Two helices on a flat face: reading a minibinder's predicted interface

The surface this binder covers is a mix of grease and charge. One target helix offers Ile78, Met82 and Gln86. Beside it, a loop carries Glu95, Leu97, Asp98, Arg99 and Gln100, so acidic, oily and basic groups sit within a few residues of each other. Strand residues Lys14, Trp16 and Arg114 add two positive charges and a broad aromatic ring. A good partner has to match each of these in the right place.

The target is an ABC transporter ATPase from a Saprospiraceae bacterium, and the sequence shown may be one domain of it.

Target: MKFKDLEGFAPDSKVWVFVANRKLINSEVEKIRQRLKDFCVKWVSHSDKLKAEGFVVDDVLILLAVDNKMYSASGCSIDSAMRFIQELEREFNVELLDRQNFAYVSEGKSELVRKSDLRQKMSNGEISGSTLFYNPLVSNFQELQSDFLKPMDSFWMKNMV

The binder is a 63-residue minibinder that meets this surface with two helices, called helix 1 and helix 2 below.

Starting binder: NNMTREELKEYLPYLKQRLKDAKEDLKELKKEGTAEARFYISYYKELIPRLKRQIAEVERKLQ

A model of the two together, with the target as the first chain:
């Protein structure tokens, strides 16, 4: 998967993945994309504007990226991003900060599963070791380019099942 | 808010699972030491008592 709006971002640019607890409907996705655009334009670290982009991936997760020049200088800029995600949670009545929700690809569509339900979906054949999951552990642009979709049998999913 | 008795019976195990998960996540987050972890620690410390109150309220309604 390529993110064209991130052309020119350094490989160590910081990335955050926020998986939803439910699929977002089309009108919500459209509104969230606008809110992400507005947030990224105004996002600052120590009064300096950040070079940042936000994405809604299908209907299942939000991704934020910021150029590495400014991310290491301010815990305040990370706090503002997390508070923005909480504003989205409240506005759309959705959980985006719960670390137990995961997104995967099934029949060309993105789907959601809670960690506690993985065993059931494996037993019914919907999820297998080869099923591609969105890797919520990506933390930089290099990882986003190389490691965003991974089979469930990869090292991190093995430890979660 | 206006959940039927049947809906409350299904909601209760979900809340209990969320509480268990939040406690486990908090333990793992305390090991990390990043700015993200500090935010999530604060978030979960507020979430856990809220979940306990929700569980108590649902249990009271089901008595």
């Amino acid at each position: 998967m390529k993110f064209k709006d991130l052309e020119g971002f350094a490989p160590d640019s910081k990335v955050w993945v926020f998986v939803a607890n439910r699929k977002l409907i089309n009108s919500e996705v459209e509104k969230i994309r606008q809110r992400l655009k507005d947030f990224c334009v105004k996002w600052v670290s120590h009064s300096d504007k950040l070079k940042a982009e936000g994405f809604v991936v299908d209907d299942v997760l939000i991704l934020l990226a910021v150029d590495n020049k400014m991310y290491s200088a301010s815990g305040c800029s990370i706090d503002s991003a997390m508070r923005f995600i909480q504003e989205l949670e409240r506005e759309f009545n959705v959980e985006l900060l719960d670390r137990q929700n995961f997104a995967y690809v099934s029949e060309g569509k993105s789907e959601l599963v809670r960690k506690s339900d993985l065993r059931q979906k494996m037993s019914n054949g919907e999820i297998s070791g080869s099923t591609l999951f969105y890797n919520p552990l990506v933390s930089n642009f290099q990882e986003l380019q190389s490691d965003f979709l991974k089979p469930m049998d990869s090292f991190w999913m093995k430890n979660m099942v | 808010n206006n959940m039927t008795r049947e809906e409350l019976k299904e909601y209760l195990p979900y809340l209990k699972q969320r509480l268990k998960d939040a406690k486990e996540d908090l333990k793992e987050l305390k090991k990390e030491g990043t700015a993200e972890a500090r935010f999530y620690i604060s978030y979960y410390k507020e979430l856990i008592p809220r979940l306990k109150r929700q569980i108590a309220e649902v249990e009271r309604k089901l008595q």

Both the structures and the binding outcomes here are computed estimates drawn from predicted interfaces; nobody has measured them. Each mutant is compared with the parent, meaning the best design so far, and its edits are carried forward only if it is predicted to bind better.

Would Asp25 to Gln together with Tyr40 to Asp be considered an affinity-maturing change? In the parent, Asp25 on helix 1 hydrogen-bonds to target Gln100 and rests against it, but also sits near Asp98, a like charge. Tyr40 on helix 2 lies against target Leu97 and Arg99.

Prediction: No, it erodes affinity, and by a large margin. The mutant has no dependable predicted placement on the target, so there are no new contacts to read. A likely contributor is the charged Asp40, which is poorly suited to oily Leu97, but the two edits came together and can't be separated. The parent stays as it was.

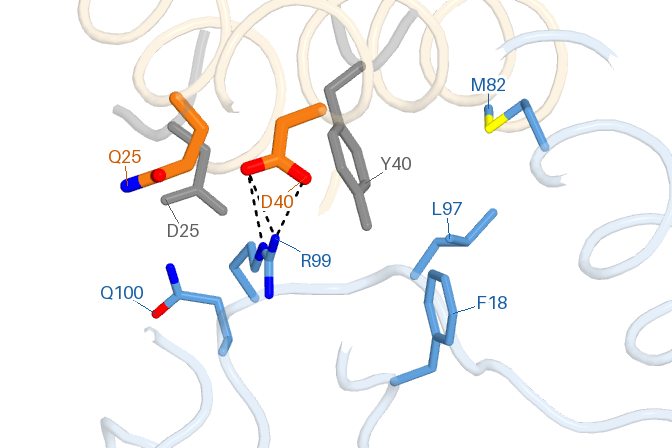
Close-up of Tyr40 to Asp and Asp25 to Gln, old side chains gray and new ones orange, with target Phe18, Met82, Leu97, Arg99 and Gln100 in blue. In every panel, a dashed line is a polar contact in that particular model; only those that persist from model to model count as bonds in the text.

How would you describe the impact of Leu29 to Pro plus Glu32 to His on binding? Both positions are on helix 1. Leu29 only grazes target Arg99, while Glu32 forms a salt bridge with that same arginine.

Prediction: Negligible, most likely. Pro29 has no lasting contact with the target, and His32 now rests against Arg99 without the salt bridge. Perhaps the new contact makes up for the lost charge pairing. The parent is unchanged.

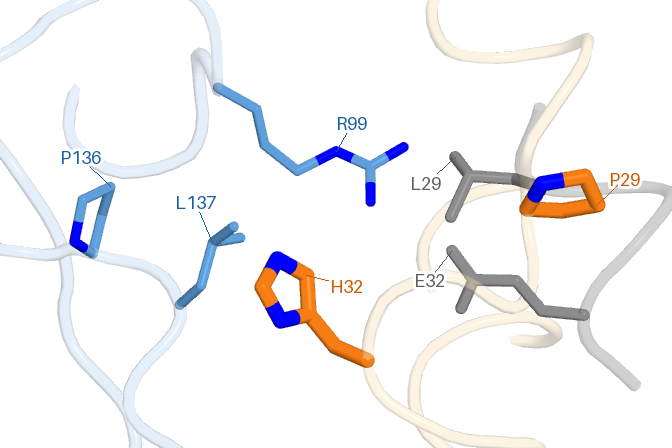
Close-up of Glu32 to His and Leu29 to Pro, with the old binder laid onto the new pose and target Arg99, Pro136 and Leu137 drawn.

Kindly let me know what you would expect Ala35 to Pro with Tyr40 to Leu to do to the strength of binding, if anything. Ala35, at the start of helix 2, makes only a faint contact with target Ile78. Tyr40 still covers Leu97 and Arg99.

Prediction: Probably strengthen it, by a large amount. Pro35 now sits against Gly75 and Ile78, and Leu40 against Met82 and Leu97. Nearby, Leu29 picks up Arg99, while Phe39 gains Arg83 but gives up Gln86 and Leu97. The likely reason is more nonpolar surface meeting nonpolar surface, though the pair can't be split. Pro35 and Leu40 both join the parent.

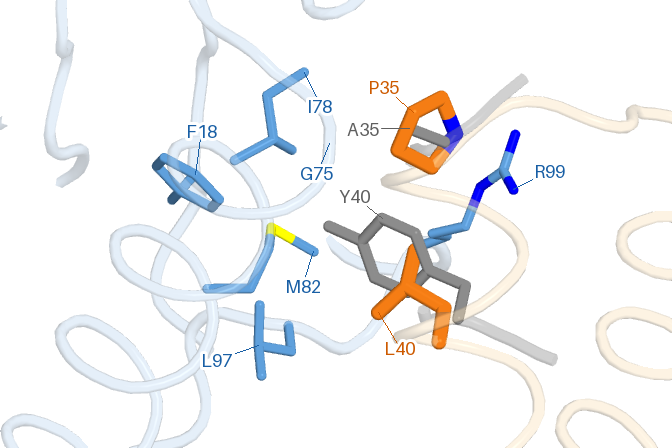
Close-up of Tyr40 to Leu and Ala35 to Pro, with target Phe18, Gly75, Ile78, Met82, Leu97 and Arg99 drawn.

Is Tyr11 to Leu, combined with Leu40 back to Tyr, expected to be affinity-enhancing or affinity-reducing? Tyr11 on helix 1 has no steady contact with the target. Leu40 covers Met82 and Leu97.

Prediction: Expected to be reducing, and strongly so. Leu11 is as detached from the target as Tyr11 was. Tyr40 keeps Met82 and Leu97 and even adds Arg99, but Pro35 loses Gly75 and Phe39 loses Arg83. Those side losses may matter, yet the contacts don't fully explain so large a drop. The parent keeps Tyr11 and Leu40.

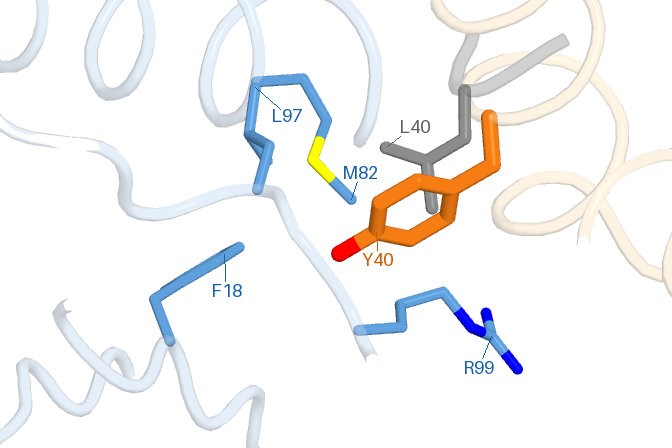
Close-up of Leu40 to Tyr, with target Phe18, Met82, Leu97 and Arg99 drawn.

Would a triple edit on helix 2, Phe39 to His, Leu40 to Pro and Tyr43 to Met, mature affinity? Phe39 lies against target Met82 and Arg83, and Leu40 against Met82 and Leu97. Tyr43 touches Gln86, Glu89 and Leu97 and hydrogen-bonds to Glu89.

Prediction: No, it erodes affinity, by a wide margin. The mutant's placement can't be trusted, so its contacts are unknown. A proline in the middle of a helix tends to disrupt it, which may be part of the trouble, but three edits at once leave the blame shared. The parent stands.

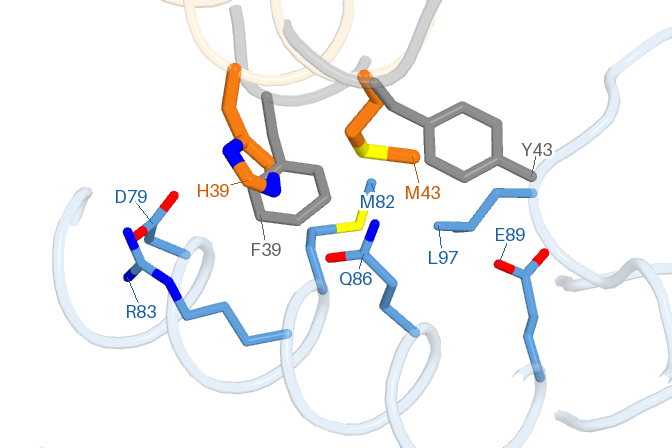
Close-up of Phe39 to His and Tyr43 to Met, with the mutant laid onto the parent's pose and target Asp79, Met82, Arg83, Gln86, Glu89 and Leu97 drawn.

How would you describe the impact of Arg18 to Asp with Phe39 to Val? Arg18 on helix 1 forms salt bridges with target Glu95 and Asp98, although it also sits near Arg114, a like charge. Phe39 covers Met82 and Arg83.

Prediction: Strongly negative, most likely. Once more no reliable pose emerges. Reversing the charge at 18 would set an acid facing Glu95 and Asp98, where repulsion is the natural expectation. The smaller Val39 may add to the loss, and the trial can't apportion it. The parent is unchanged.

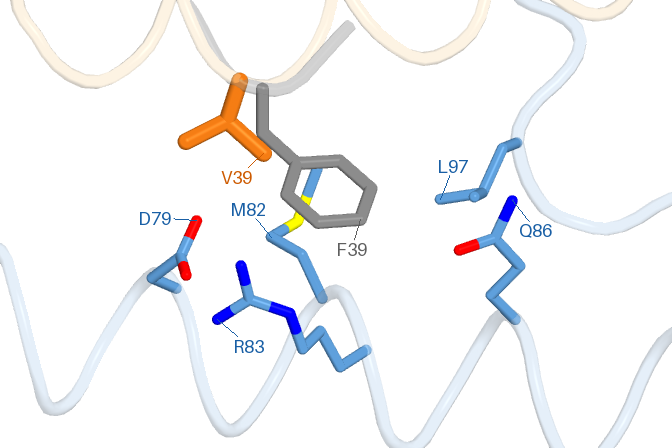
Close-up of Phe39 to Val, with the mutant laid onto the parent's pose and target Asp79, Met82, Arg83, Gln86 and Leu97 drawn.

What would you expect Ile41 to Val and Leu47 to Lys to do to the strength of binding, if anything? Both positions are on helix 2, and neither residue has a steady contact with the target.

Prediction: Probably strengthen it. Val41 remains out of contact, while Lys47 forms salt bridges with target Glu95 and Asp98. A positive charge reaching two acids is the likely reason, although Val41 came along and its share is untested. Val41 and Lys47 are carried forward.

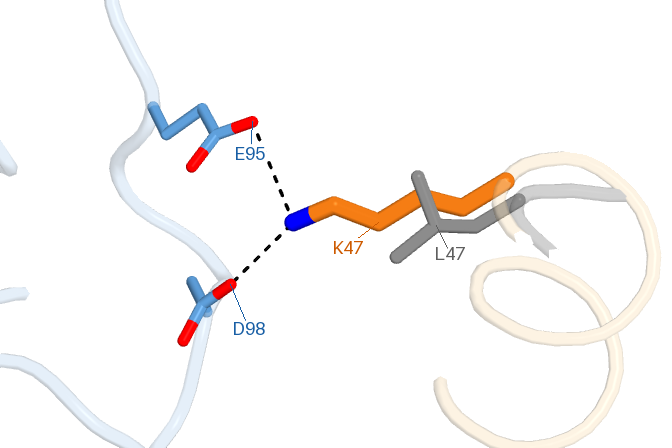
Close-up of Leu47 to Lys, with target Glu95 and Asp98 drawn.

Is the triple edit Ser42 to Lys, Glu46 to Lys and Pro49 to Glu expected to enhance affinity or reduce it? All three sit on helix 2. Only Glu46 comes near the target, with a slight touch on Gln86.

Prediction: Expected to be enhancing. Yet none of the three new residues has a steady contact with the target, and Lys46 loses even the touch on Gln86. The contacts don't explain this gain. All three edits join the parent.

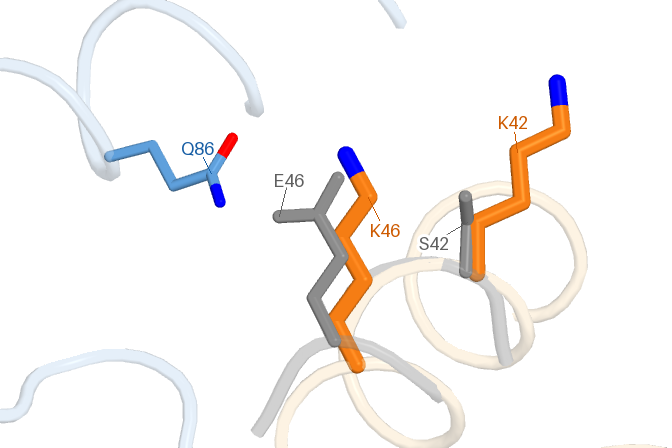
Close-up of Glu46 to Lys and Ser42 to Lys, with target Gln86 drawn.

Would Glu36 to Tyr with Tyr43 to His count as affinity-maturing? Glu36 on helix 2 pairs its charge with target Lys14, hydrogen-bonds to Trp16, and lies against Trp16, Ile78 and Met82. Tyr43 covers Gln86, Glu89 and Leu97, with a hydrogen bond to Glu89.

Prediction: No, it erodes affinity. Tyr36 still covers Trp16 and Met82, but the salt bridge and hydrogen bond are gone. His43 keeps Leu97 and swaps its hydrogen bond to Gln86. Phe39 gains Asp79, while Pro35 loses Gly75 and Ile78. The missing partner for Lys14's charge is a plausible cause, with His43 also under suspicion. The parent stays.

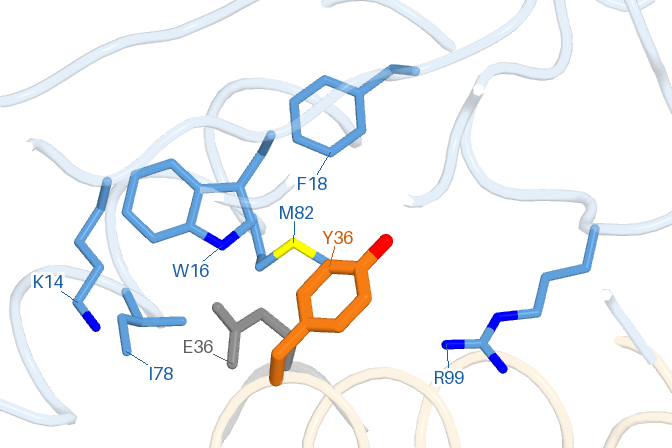
Close-up of Glu36 to Tyr, with target Lys14, Trp16, Phe18, Ile78, Met82 and Arg99 drawn.

What is the likely impact of Asp21 to Phe plus Glu32 to Asp on binding? Both are on helix 1. Asp21 has a salt bridge with target Arg114 and rests on Gln100, and Glu32 has its salt bridge with Arg99.

Prediction: Negative, most likely. Phe21 spreads over Gln100, Lys115 and Ser116, but cannot pair with Arg114's charge. Asp32, one carbon shorter than Glu, has no steady contact, and Asp25 no longer rests on Gln100. The loss of two salt bridges is the likely reason, with neither edit isolated. The parent is kept.

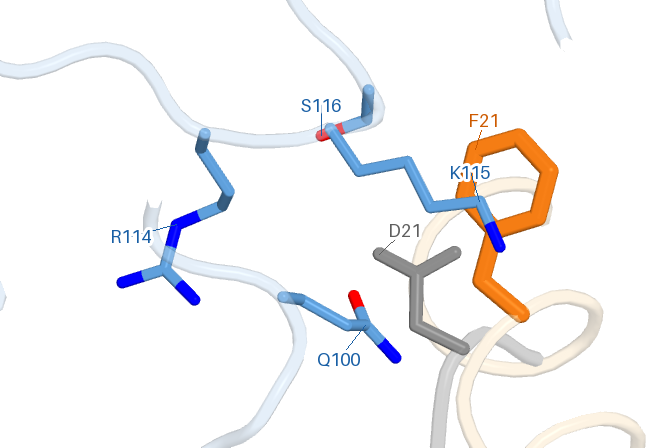
Close-up of Asp21 to Phe, with target Gln100, Arg114, Lys115 and Ser116 drawn.

What would you expect from Pro35 to Ser with Glu36 to Asp? Pro35 lies against target Gly75 and Ile78. Its neighbor Glu36 has the salt bridge to Lys14, the hydrogen bond to Trp16, and contact with Trp16, Ile78 and Met82.

Prediction: Probably weaken it. Ser35 makes only a slight contact with Ile78. Asp36 keeps the salt bridge and hydrogen bond but loses its broader coverage of all three neighbors. Both new side chains are smaller, so reduced contact is the likely cause, shared between them. The parent holds.

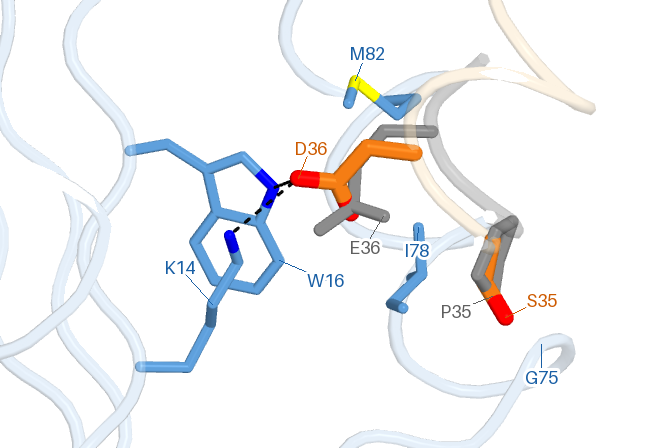
Close-up of Glu36 to Asp and Pro35 to Ser, with target Lys14, Trp16, Gly75, Ile78 and Met82 drawn.

Is Glu36 to Tyr, this time with Phe39 to Val, expected to be enhancing or reducing? Glu36 holds Lys14 and Trp16 as before, and Phe39 covers Met82 and Arg83.

Prediction: Expected to be reducing, by a large margin. Tyr36 covers Trp16, Ile78 and Met82 without the polar links. Val39 reaches Asp79 and Met82 but not Arg83. Tyr44's side chain gains a hydrogen bond to the backbone of Leu97, while Gln17 loses Ser116 and Pro35 loses Gly75 and Ile78. Lost charge pairing at 36 and lost bulk at 39 probably both count. The parent is unchanged.

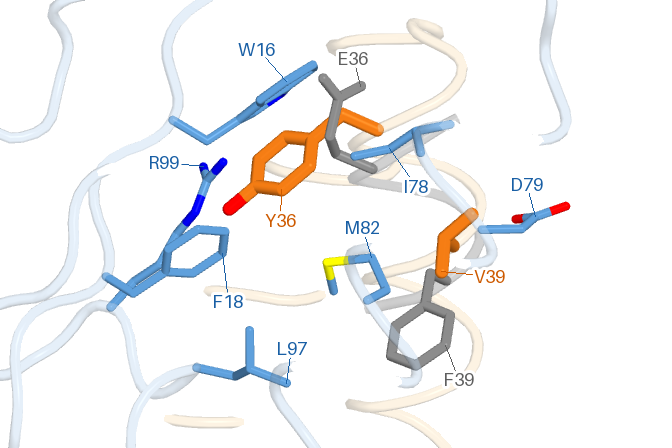
Close-up of Glu36 to Tyr and Phe39 to Val, with target Trp16, Phe18, Ile78, Asp79, Met82, Leu97 and Arg99 drawn.

Would Asp21 to Thr with Glu36 to Met be an affinity-maturing change? Each of these acids pairs with a target base, Asp21 with Arg114 and Glu36 with Lys14.

Prediction: No, it erodes affinity. Thr21 still rests on Gln100, and Met36 covers Trp16, Phe18 and Met82, but both salt bridges vanish. Phe39 gains Asp79, Tyr44's side chain again bonds to Leu97's backbone, and Gln17 loses Ser116. Two unpaired target charges are the likely cost. The parent remains.

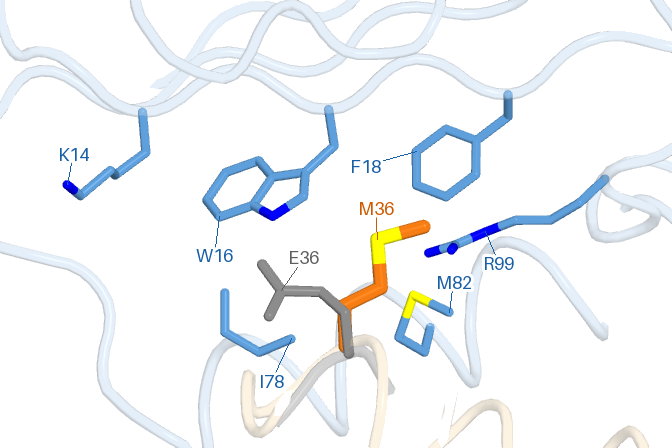
Close-up of Glu36 to Met, with target Lys14, Trp16, Phe18, Ile78, Met82 and Arg99 drawn.

How would you describe the impact of Glu32 to Ser and Phe39 to Tyr? Glu32 pairs with target Arg99, and Phe39 covers Met82 and Arg83.

Prediction: Negligible, most likely. Ser32 has no steady contact. Tyr39 keeps Met82 and Arg83, adds Asp79, and hydrogen-bonds to Gln86, while Glu36 loses Met82. The gains at 39 may offset the lost salt bridge at 32. With no predicted improvement, neither edit is carried forward.

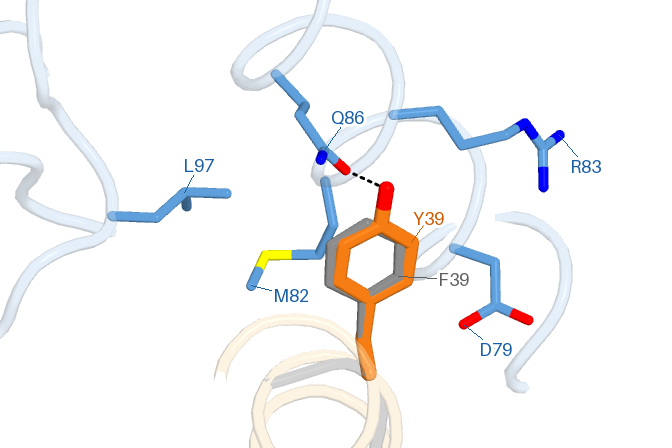
Close-up of Phe39 to Tyr, with target Asp79, Met82, Arg83, Gln86 and Leu97 drawn.

What would Asp21 to Tyr with Glu36 to Ile do to the strength of binding, if anything? The same two acids are replaced, the partners of Arg114 and Lys14.

Prediction: Probably weaken it, and severely. Tyr21 touches Gln100 and Ser116, and Ile36 touches Trp16 and Met82. Phe39 gains Asp79 and Pro35 loses Gly75. Again both salt bridges are gone, which fits the direction, though not obviously the size, of the drop. The parent stays.

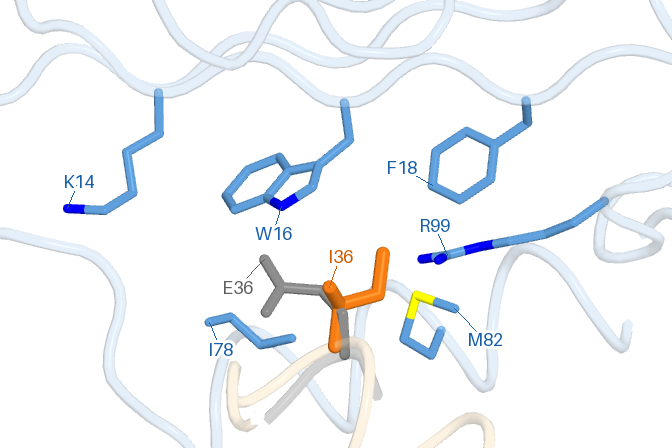
Close-up of Glu36 to Ile, with target Lys14, Trp16, Phe18, Ile78, Met82 and Arg99 drawn.

Is shortening two acids, Glu32 to Asp and Glu36 to Asp, expected to enhance or reduce affinity? Glu32 pairs with target Arg99, and Glu36 with Lys14 and Trp16.

Prediction: Expected to be reducing. Asp32 has no steady contact. Asp36 keeps its salt bridge, its hydrogen bond and Met82, but no longer covers Trp16 or Ile78. Phe39 gains Asp79, Pro35 loses Gly75, and Leu40 loses Met82. The charge is unchanged, so the shorter reach is the likely reason. The parent is kept.

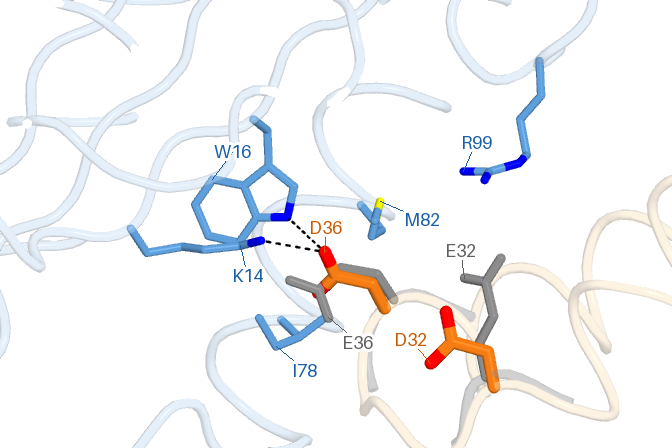
Close-up of Glu36 to Asp and Glu32 to Asp, with target Lys14, Trp16, Ile78, Met82 and Arg99 drawn.

Would Arg18 to Met, Glu32 to Pro and Phe39 to Thr together mature affinity? Arg18 has salt bridges with target Glu95 and Asp98 and rests against Arg114, Glu32 pairs with Arg99, and Phe39 covers Met82 and Arg83.

Prediction: No, it erodes affinity, by a large margin. No trustworthy pose results. Met18 and Pro32 carry no charge to pair with the target, and Thr39 is small, so any of the three could contribute. The parent is unchanged.

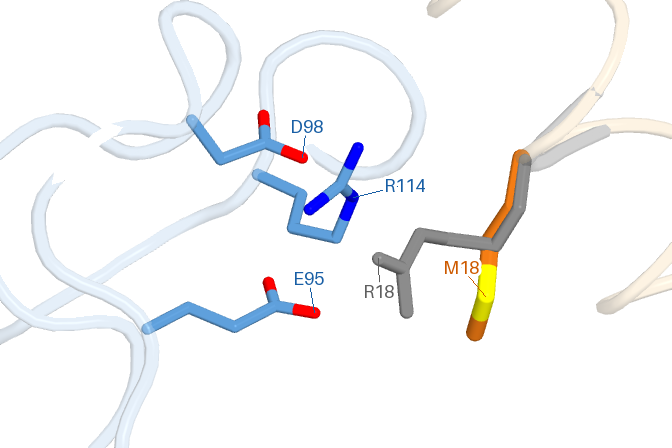
Close-up of Arg18 to Met, with the mutant laid onto the parent's pose and target Glu95, Asp98 and Arg114 drawn.

The best design overall is therefore the parent that emerged from the Ser42, Glu46 and Pro49 edits. It carries Pro35, Leu40, Val41, Lys42, Lys46, Lys47 and Glu49, and is predicted to bind far better than the starting binder.

Final binder: NNMTREELKEYLPYLKQRLKDAKEDLKELKKEGTPEARFLVKYYKKKIERLKRQIAEVERKLQ

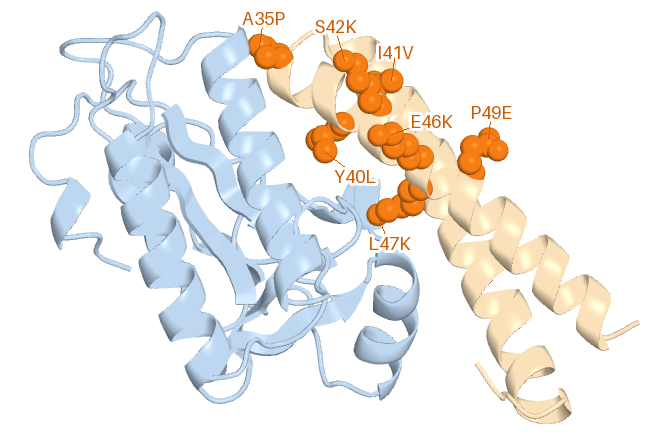
The whole final complex, target in pale blue and binder in pale orange, with side chains that differ from the start shown as orange spheres.

What does this target want from a binder? The predictions favor an oily strip on helix 2 with charges placed around it. Position 39 wants a large aromatic: Phe is kept, Tyr looks tolerated, and every mutant with His, Val or Thr there fares far worse, always alongside other edits. Position 40 favors Leu against Met82 and Leu97, with Asp, Pro and a return to Tyr all in losing combinations. Position 35 favors Pro over Ser, and Tyr43 is best left alone on the evidence of two losing mutants.

Among the charges, Glu36 looks most valuable. Tyr, Met and Ile lose its link to Lys14, and even Asp, which keeps it, appears only in weaker mutants. Asp21 should stay acidic for Arg114, and Arg18 basic for Glu95 and Asp98. Lys47 probably helps with those same acids. Glu32 seems more forgiving, since His and Ser there came without a predicted loss, though their partner edits may have hidden one.

What to avoid, then, is trading a paired charge for grease, shrinking the aromatic at 39, or putting a charge at 40. Most of these edits arrived in company, so each lesson is a predicted tendency worth testing alone.